The target is a GIY-YIG nuclease family protein from Chryseobacterium.

Target sequence: MCFCYILYSKSLDKYYVGSSCEDLQERLRKHLSNHKGYTSKTKDWIIVYFEEFPDKSSAYKRELQIKSWKSKIKILGLLKNSTG

Starting antibody Fv, numbered sequentially along each chain: VH: EVQLLESGGGLVQPGGSLRLSCAASGFTFNYYIMSWVRQAPGKGLEWVSSILWKVGVAYYADSVKGRFTISRDNSKNTLYLQMNSLRAEDTAVYYCARLKGPYSLLYNPLDVWGQGTTVTVSS VL: QAVLTQPASLSASPGASASLTCTLRSGISVGNYYIYWYQQKPGSPPQYLLRYDSDSDKQQGSGVPSRFSGSKDASANAGILLISGLQSEDEADYYCMIIDGADSVFGGGTKLTVL

Predicted starting complex, target first:
Amino acid sequence: MCFCYILYSKSLDKYYVGSSCEDLQERLRKHLSNHKGYTSKTKDWIIVYFEEFPDKSSAYKRELQIKSWKSKIKILGLLKNSTG
Amino acid sequence: EVQLLESGGGLVQPGGSLRLSCAASGFTFNYYIMSWVRQAPGKGLEWVSSILWKVGVAYYADSVKGRFTISRDNSKNTLYLQMNSLRAEDTAVYYCARLKGPYSLLYNPLDVWGQGTTVTVSS
Amino acid sequence: QAVLTQPASLSASPGASASLTCTLRSGISVGNYYIYWYQQKPGSPPQYLLRYDSDSDKQQGSGVPSRFSGSKDASANAGILLISGLQSEDEADYYCMIIDGADSVFGGGTKLTVL
Repeated sequence: MCFCYILYSKSLDKYYVGSSCEDLQERLRKHLSNHKGYTSKTKDWIIVYFEEFPDKSSAYKRELQIKSWKSKIKILGLLKNSTG
Repeated sequence: EVQLLESGGGLVQPGGSLRLSCAASGFTFNYYIMSWVRQAPGKGLEWVSSILWKVGVAYYADSVKGRFTISRDNSKNTLYLQMNSLRAEDTAVYYCARLKGPYSLLYNPLDVWGQGTTVTVSS
Repeated sequence: QAVLTQPASLSASPGASASLTCTLRSGISVGNYYIYWYQQKPGSPPQYLLRYDSDSDKQQGSGVPSRFSGSKDASANAGILLISGLQSEDEADYYCMIIDGADSVFGGGTKLTVL
């Protein structure tokens, strides 16, 4: 129902972590249009990862957990852990 | 045994439509990102589309945007490719492929491939 | 200009080594990409061989012999697939791939002949 998601920008080589109970394609569309936040610097953001949660508070808690890593290496570890 | 089996290929006239299916078995389909990759006769591989484990998050090659729609039915372990407004250059073997490991679009190779289904667009 | 360029063909003798190159176009750097390699034999789908970024960040595909290895040549802006101890069964088409945003971008392929 709700999501914690990761966006990637190829041009910035940067990740953005968010949470939402909206449809993820609609949420991405909002990031790409006239958004004033961190993601407004470019138009090439794509969704590269997400996790599902039953409610907004659990999705947001996961968002804060991932943000607390303050580590591109740990985010890469999350994205690569599904490889053999 | 992990397997992918494509079906639904055939001969179609330009401007026609065709729907490809890919039946998956031997793994938890719901957790995997799935892709379509095609290969024109005597040519190389061309990525067509990928879909995250939700229907609403999909990406397309520029050559097929607006004409092709990737989808999945997780209850049937089946991946689909709806192809509309077909052109001669869409003639190819279409492979269903799985990204290695669940959840991530980045860093994961296409580790399991089906045998392919042939689409021929000719008048 | 193609994103990835591979020579159309390459020949090598049994027991020798073959070095297959995958050159990235100007404007992008091999240092910023994982290079994925796939093998395709006639009448069969491709099979994943390996991924290479650095000696500390590489991955061999399941069941792929260690005589297949990857590297990069930064001065040539290229990924390299090395096949040592060539066997007749290594005769196949070889494709490199990068992940570029959401896109899986393949090279044109190299036909390896073992003579």

All structures and outcomes here are computed predictions, not measurements.

## Trial 1: light 34

The swap is Y to F at light position 34, in CDR-L1. The starting design has no reliable pose, so the tyrosine's partners are unknown. The variant is predicted to engage the target about as strongly as the start, which remains the best design so far. The phenylalanine rests against target K80, and the hydroxyl seems dispensable at this stage.

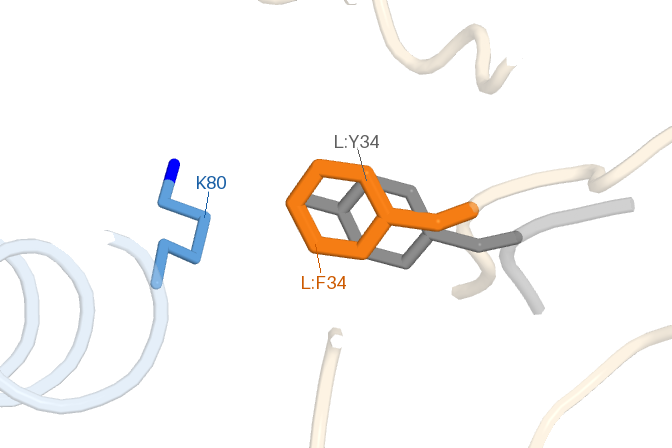
Y to F at light position 34 beside target K80, with the old side chain gray, the new one orange and the target blue. In every panel, a dashed line is a polar contact in that particular model; the discussion ignores those that don't recur across predictions.

## Trial 2: heavy 103

Y changes to F at heavy position 103, in CDR-H3, where the original contacts are also unknown. Predicted affinity is roughly maintained, and the swap is set aside. The pose stays uncertain, leaving no visible role for the hydroxyl.

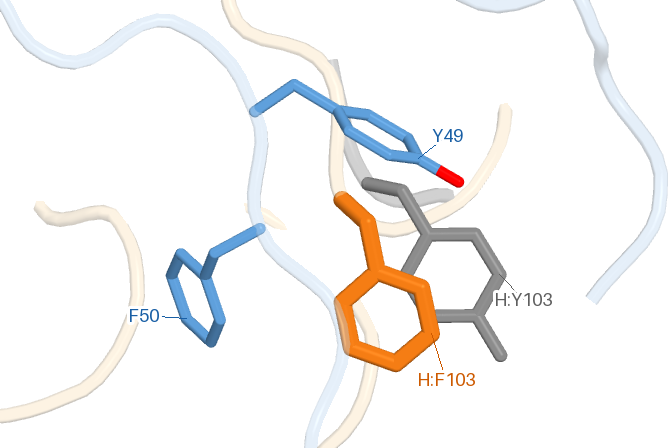
Y to F at heavy position 103, with target Y49 and F50.

## Trial 3: heavy 102

P to D at heavy position 102 replaces a CDR-H3 proline with no established partners. The swap seems to hurt predicted binding and is dropped. No dependable pose explains this, though proline's restricted backbone may help shape the loop.

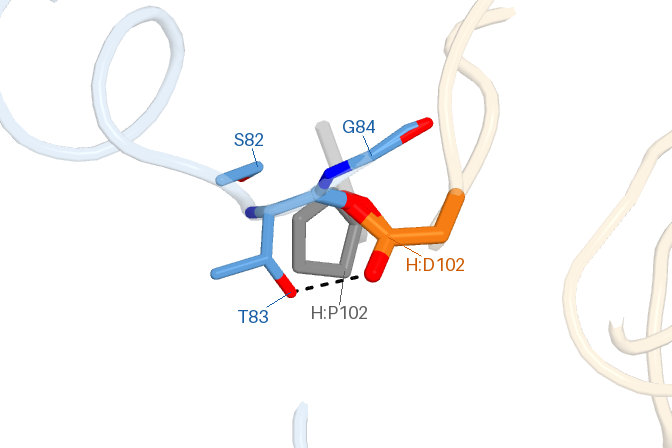
P to D at heavy position 102, with target S82, T83 and G84.

## Trial 4: heavy 107

Y to A at heavy position 107 removes a CDR-H3 ring whose contacts are unresolved. The result is poorer predicted binding, so tyrosine stays. The variant cannot be placed reliably either, and a loss of packing surface is only a plausible cause.

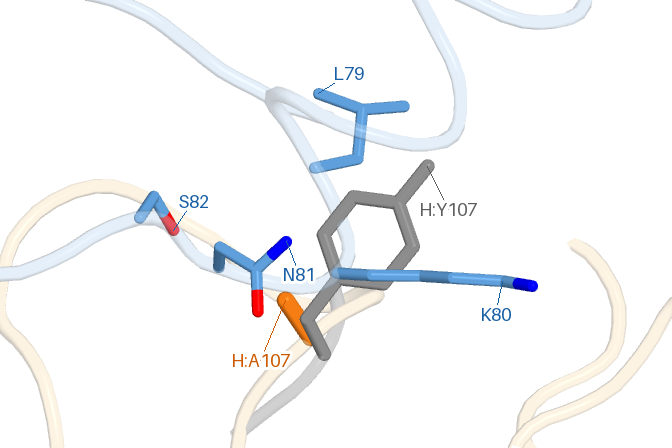
Y to A at heavy position 107 near target L79, K80, N81 and S82, with the old binder laid onto the new pose.

## Trial 5: heavy 53

W to T at heavy position 53 shrinks a CDR-H2 residue with no known partners. The variant is modelled to engage the target about as strongly as the best design so far and is not kept. Threonine lies against target F50, and a large ring appears unnecessary here.

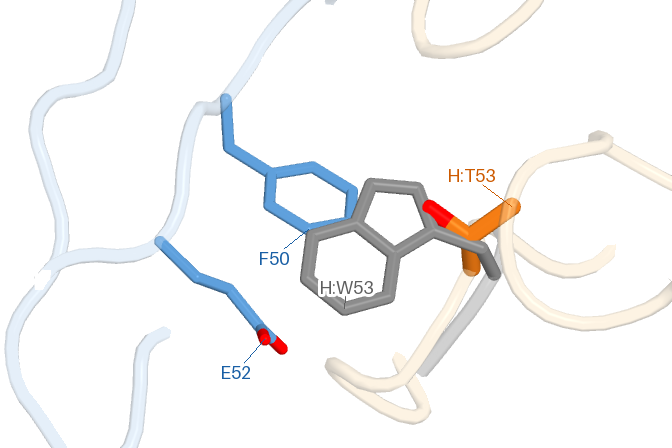
W to T at heavy position 53, with target F50 and E52.

## Trial 6: heavy 107

Y to W at heavy position 107 enlarges the CDR-H3 ring, whose contacts remain undefined. Predicted affinity decreases, and the swap is discarded. The pose is still uncertain, but since alanine also fares worse, tyrosine's particular shape or hydroxyl may matter more than bulk.

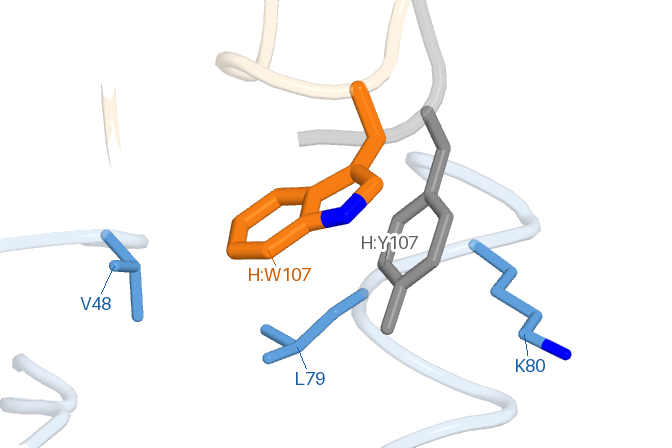
Y to W at heavy position 107 near target V48, L79 and K80, with the old binder laid onto the new pose.

## Trial 7: heavy 52

L to F at heavy position 52, in CDR-H2, replaces a leucine with no assignable contacts. The swap seems to help predicted binding, and the variant becomes the best design so far. The complex now has a credible pose, with the phenylalanine against target I47, V48 and F50. A broad, rigid ring probably covers this hydrophobic strand better than leucine can.

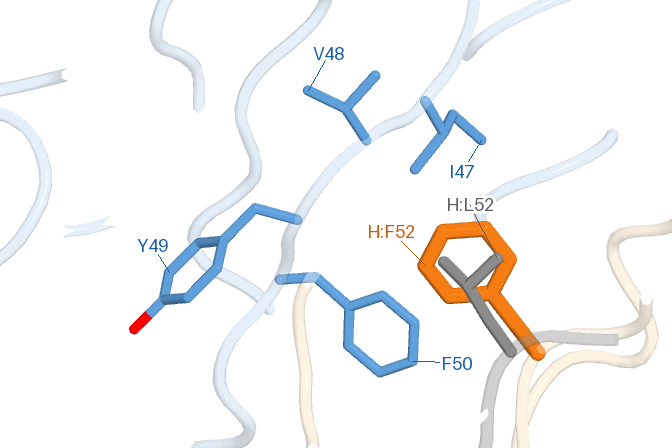
L to F at heavy position 52, with target I47, V48, Y49 and F50.

## Trial 8: heavy 29 and 101

Two swaps come together: F to S at heavy position 29, in CDR-H1, and G to N at heavy position 101, in CDR-H3. The phenylalanine has no lasting target contact, while the glycine grazes target S82 and T83. Predicted binding improves, and both are carried forward.

The serine also lacks a steady partner, and the asparagine only brushes target K80 and S82. Elsewhere, heavy V57 gains packing with target L24 and heavy Y103 with target F50 and G84, while heavy W53 leaves target F50. The loops may be settling differently, but neither swap can be credited alone.

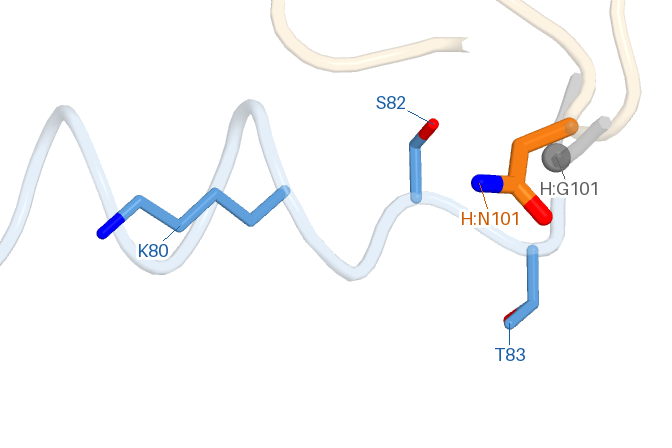
G to N at heavy position 101, with target K80, S82 and T83.

## Trial 9: heavy 54

K to R at heavy position 54 changes a CDR-H2 lysine that lies against target F50 and forms a salt bridge with target E52. The variant is predicted to engage the target more strongly than the best design so far, and replaces it. Arginine keeps both interactions, while heavy Y103 loses its packing with target F50 and G84. The contacts do not explain the gain, though the flat guanidinium group may better suit a carboxylate beside an aromatic ring.

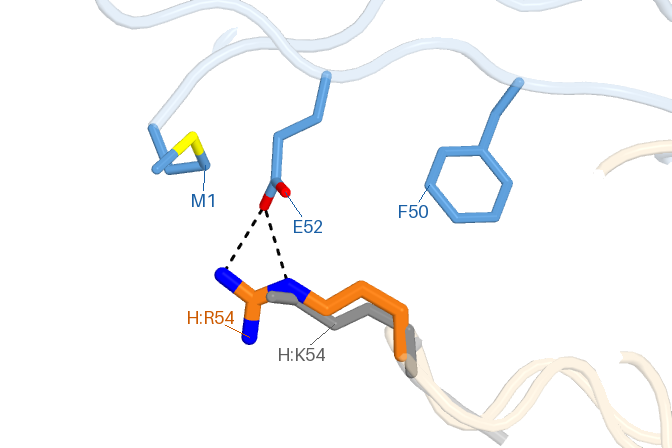
K to R at heavy position 54, with target M1, F50 and E52.

## Trial 10: heavy 103

Y to P at heavy position 103 replaces a ring that now rests on target Y49. Predicted affinity decreases, and the swap is dropped. Proline only skims target V48 and Y49, so it probably gives up packing without compensation, and it may also constrain the loop.

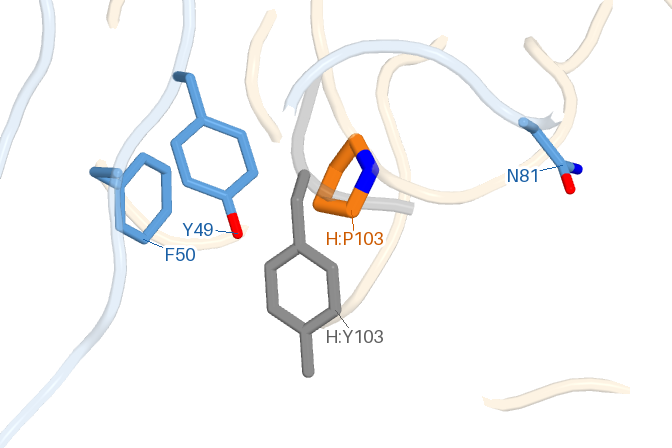
Y to P at heavy position 103, with target Y49, F50 and N81.

## Trial 11: heavy 59

Y to E at heavy position 59 alters a CDR-H2 tyrosine that packs against target I46 and hydrogen-bonds to the backbone of target I47. This seems to hurt predicted binding severely and is not kept. The variant has no trustworthy pose. Glutamate likely fails both roles, having neither a ring nor a hydroxyl to donate a hydrogen bond.

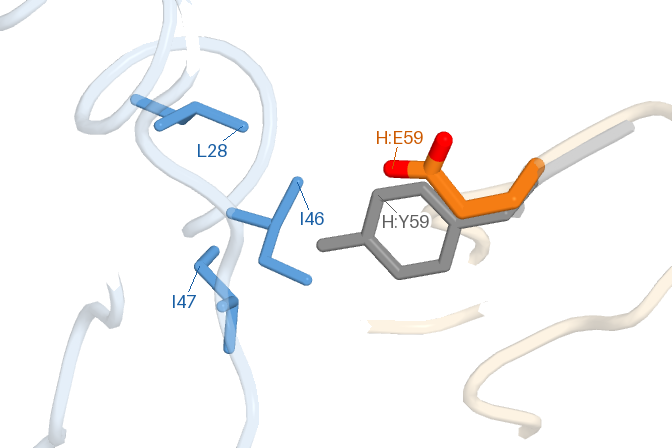
Y to E at heavy position 59 near target L28, I46 and I47, with the variant laid onto the earlier design's pose.

## Trial 12: heavy 105

L to V at heavy position 105 shortens a CDR-H3 residue that meets target V48 through packing and a backbone-to-backbone hydrogen bond. The outcome is far poorer predicted binding, and leucine stays. Valine retains both contacts, so they do not explain the loss. Leucine's reach and shape may provide a closer fit.

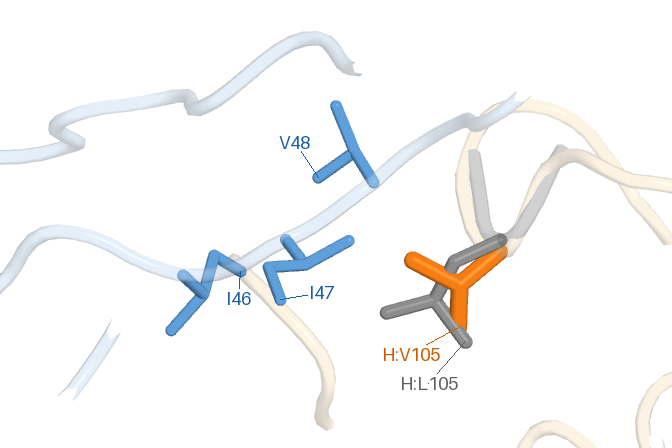
L to V at heavy position 105, with target I46, I47 and V48.

## Trial 13: heavy 107

The swap is Y to P at heavy position 107, where tyrosine now hydrogen-bonds to target Y15 and nestles against target L76, L79 and K80. The variant is predicted to engage the target far less strongly than the best design so far and is discarded. Its pose becomes uncertain. Like alanine and tryptophan, proline probably cannot reproduce this pairing of a fitted ring and a hydroxyl.

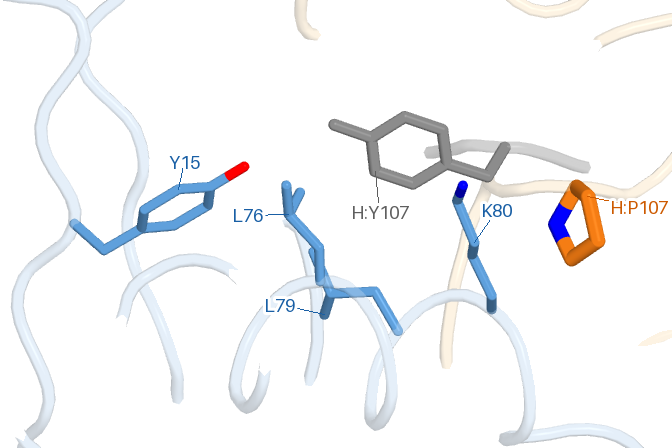
Y to P at heavy position 107, with target Y15, L76, L79 and K80.

## Trial 14: heavy 103

Y to N at heavy position 103 exchanges the ring on target Y49 for a small amide. Predicted affinity increases, making this the best design so far. Asparagine contacts target Y49, F50 and G84 and hydrogen-bonds to the backbone of target F50. Heavy N101 also gains a hydrogen bond to the backbone of target K80. A compact polar group probably reaches the target's main chain in a way that tyrosine, phenylalanine and proline do not.

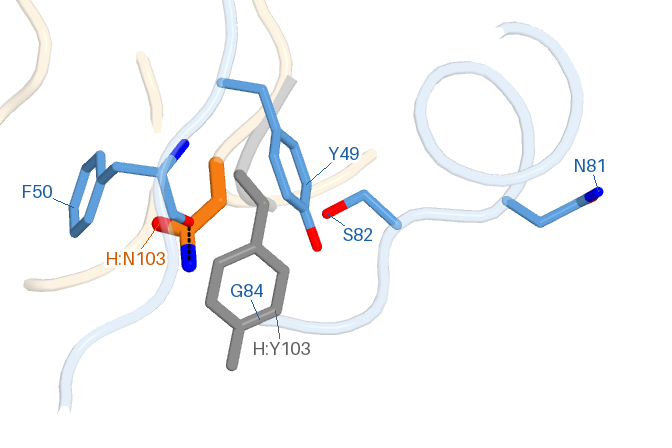
Y to N at heavy position 103, with target Y49, F50, N81, S82 and G84.

## Trial 15: heavy 59

Y to F at heavy position 59 removes the hydroxyl from the tyrosine that touches target I46 and bonds to the backbone of target I47. The swap seems to hurt predicted binding greatly and is rejected. Although the ring remains, no reliable pose does, suggesting that the hydrogen bond helps anchor the antibody.

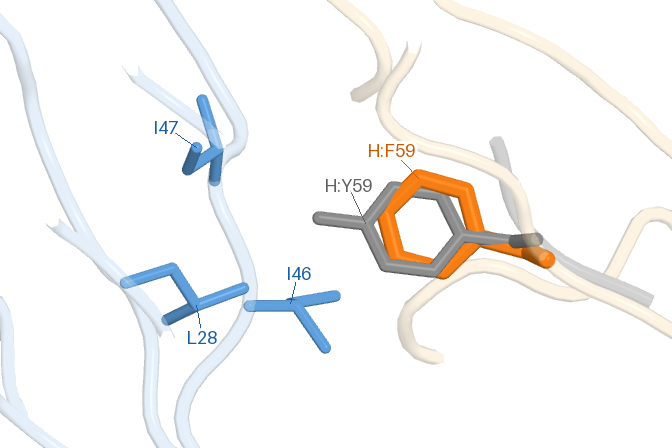
Y to F at heavy position 59, with target L28, I46 and I47.

## Trial 16: heavy 59

Y to V at heavy position 59 puts a small branched residue in place of the same partner of target I46 and I47. Predicted binding is far poorer, and tyrosine is retained. Valine makes no lasting target contact. Heavy Y31 also loses its hydrogen bond to target E52, heavy R54 its packing with target F50, and heavy N101 its bond to the backbone of target K80. The tyrosine thus appears to steady the wider interface.

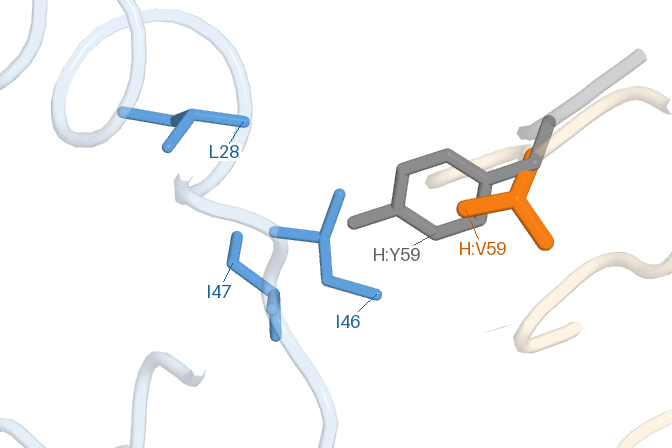
Y to V at heavy position 59, with target L28, I46 and I47.

## Trial 17: heavy 104 and 105

This trial combines S to F at heavy position 104 with L to Y at heavy position 105, both in CDR-H3. The serine touches target L79 and hydrogen-bonds to its backbone, while the leucine has its packing and backbone bond with target V48. The variant is predicted to engage the target far less strongly than the best design so far, and neither swap is kept.

Phenylalanine meets target Y49 and L79 without the serine's bond, and tyrosine preserves the leucine's contacts. Heavy V55 gains a backbone hydrogen bond to target Q25, and light A102 reaches target I46. However, heavy N101 and N103 lose their bonds to the target backbone, and the latter leaves target G84. The added bulk may displace the loop, though the swaps' effects cannot be separated.

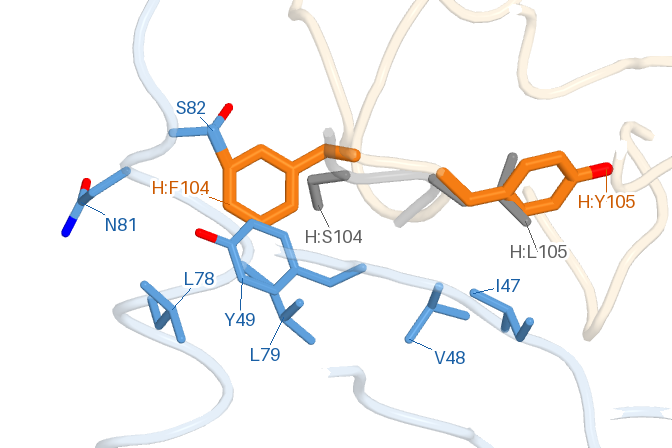
S to F at heavy position 104 and L to Y at heavy position 105, with target residues including V48, Y49 and L79.

## The resulting design

The best design overall comes from trial 14 and is predicted to bind far better than the start. It carries five heavy-chain swaps: F to S at position 29, L to F at 52, K to R at 54, G to N at 101 and Y to N at 103.

Final sequence: VH: EVQLLESGGGLVQPGGSLRLSCAASGFTSNYYIMSWVRQAPGKGLEWVSSIFWRVGVAYYADSVKGRFTISRDNSKNTLYLQMNSLRAEDTAVYYCARLKNPNSLLYNPLDVWGQGTTVTVSS VL: QAVLTQPASLSASPGASASLTCTLRSGISVGNYYIYWYQQKPGSPPQYLLRYDSDSDKQQGSGVPSRFSGSKDASANAGILLISGLQSEDEADYYCMIIDGADSVFGGGTKLTVL

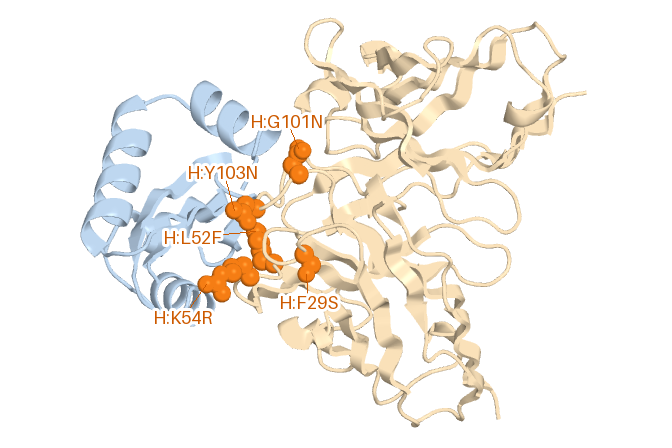
The final complex, with the target pale blue, the binder pale orange and side chains that differ from the start as orange spheres.

## What the target wants

The predictions favor covering the target strand from I46 to F50 while hydrogen-bonding to its backbone. On the heavy chain, that means an aromatic F52, a Y59 complete with hydroxyl, a small polar N103 and a leucine at 105. Arginine is preferred to lysine at heavy 54, opposite target F50 and E52.

Around target L76 to K80, the models favor heavy Y107, which also bonds to target Y15. Heavy N101 and S104 add bonds to the target backbone. Light Y34 and D57 meet target K80, and light D100 pairs with target K10, although these aspartates' salt bridges are untested.

The predictions disfavor replacing the tyrosines at heavy 59 and 107, shortening heavy 105 to valine, or enlarging heavy 104 and 105 together. They also argue against aspartate in place of heavy P102 and against proline at heavy 103. Even a conservative swap can be costly where a hydroxyl or an exact shape appears to hold the fit.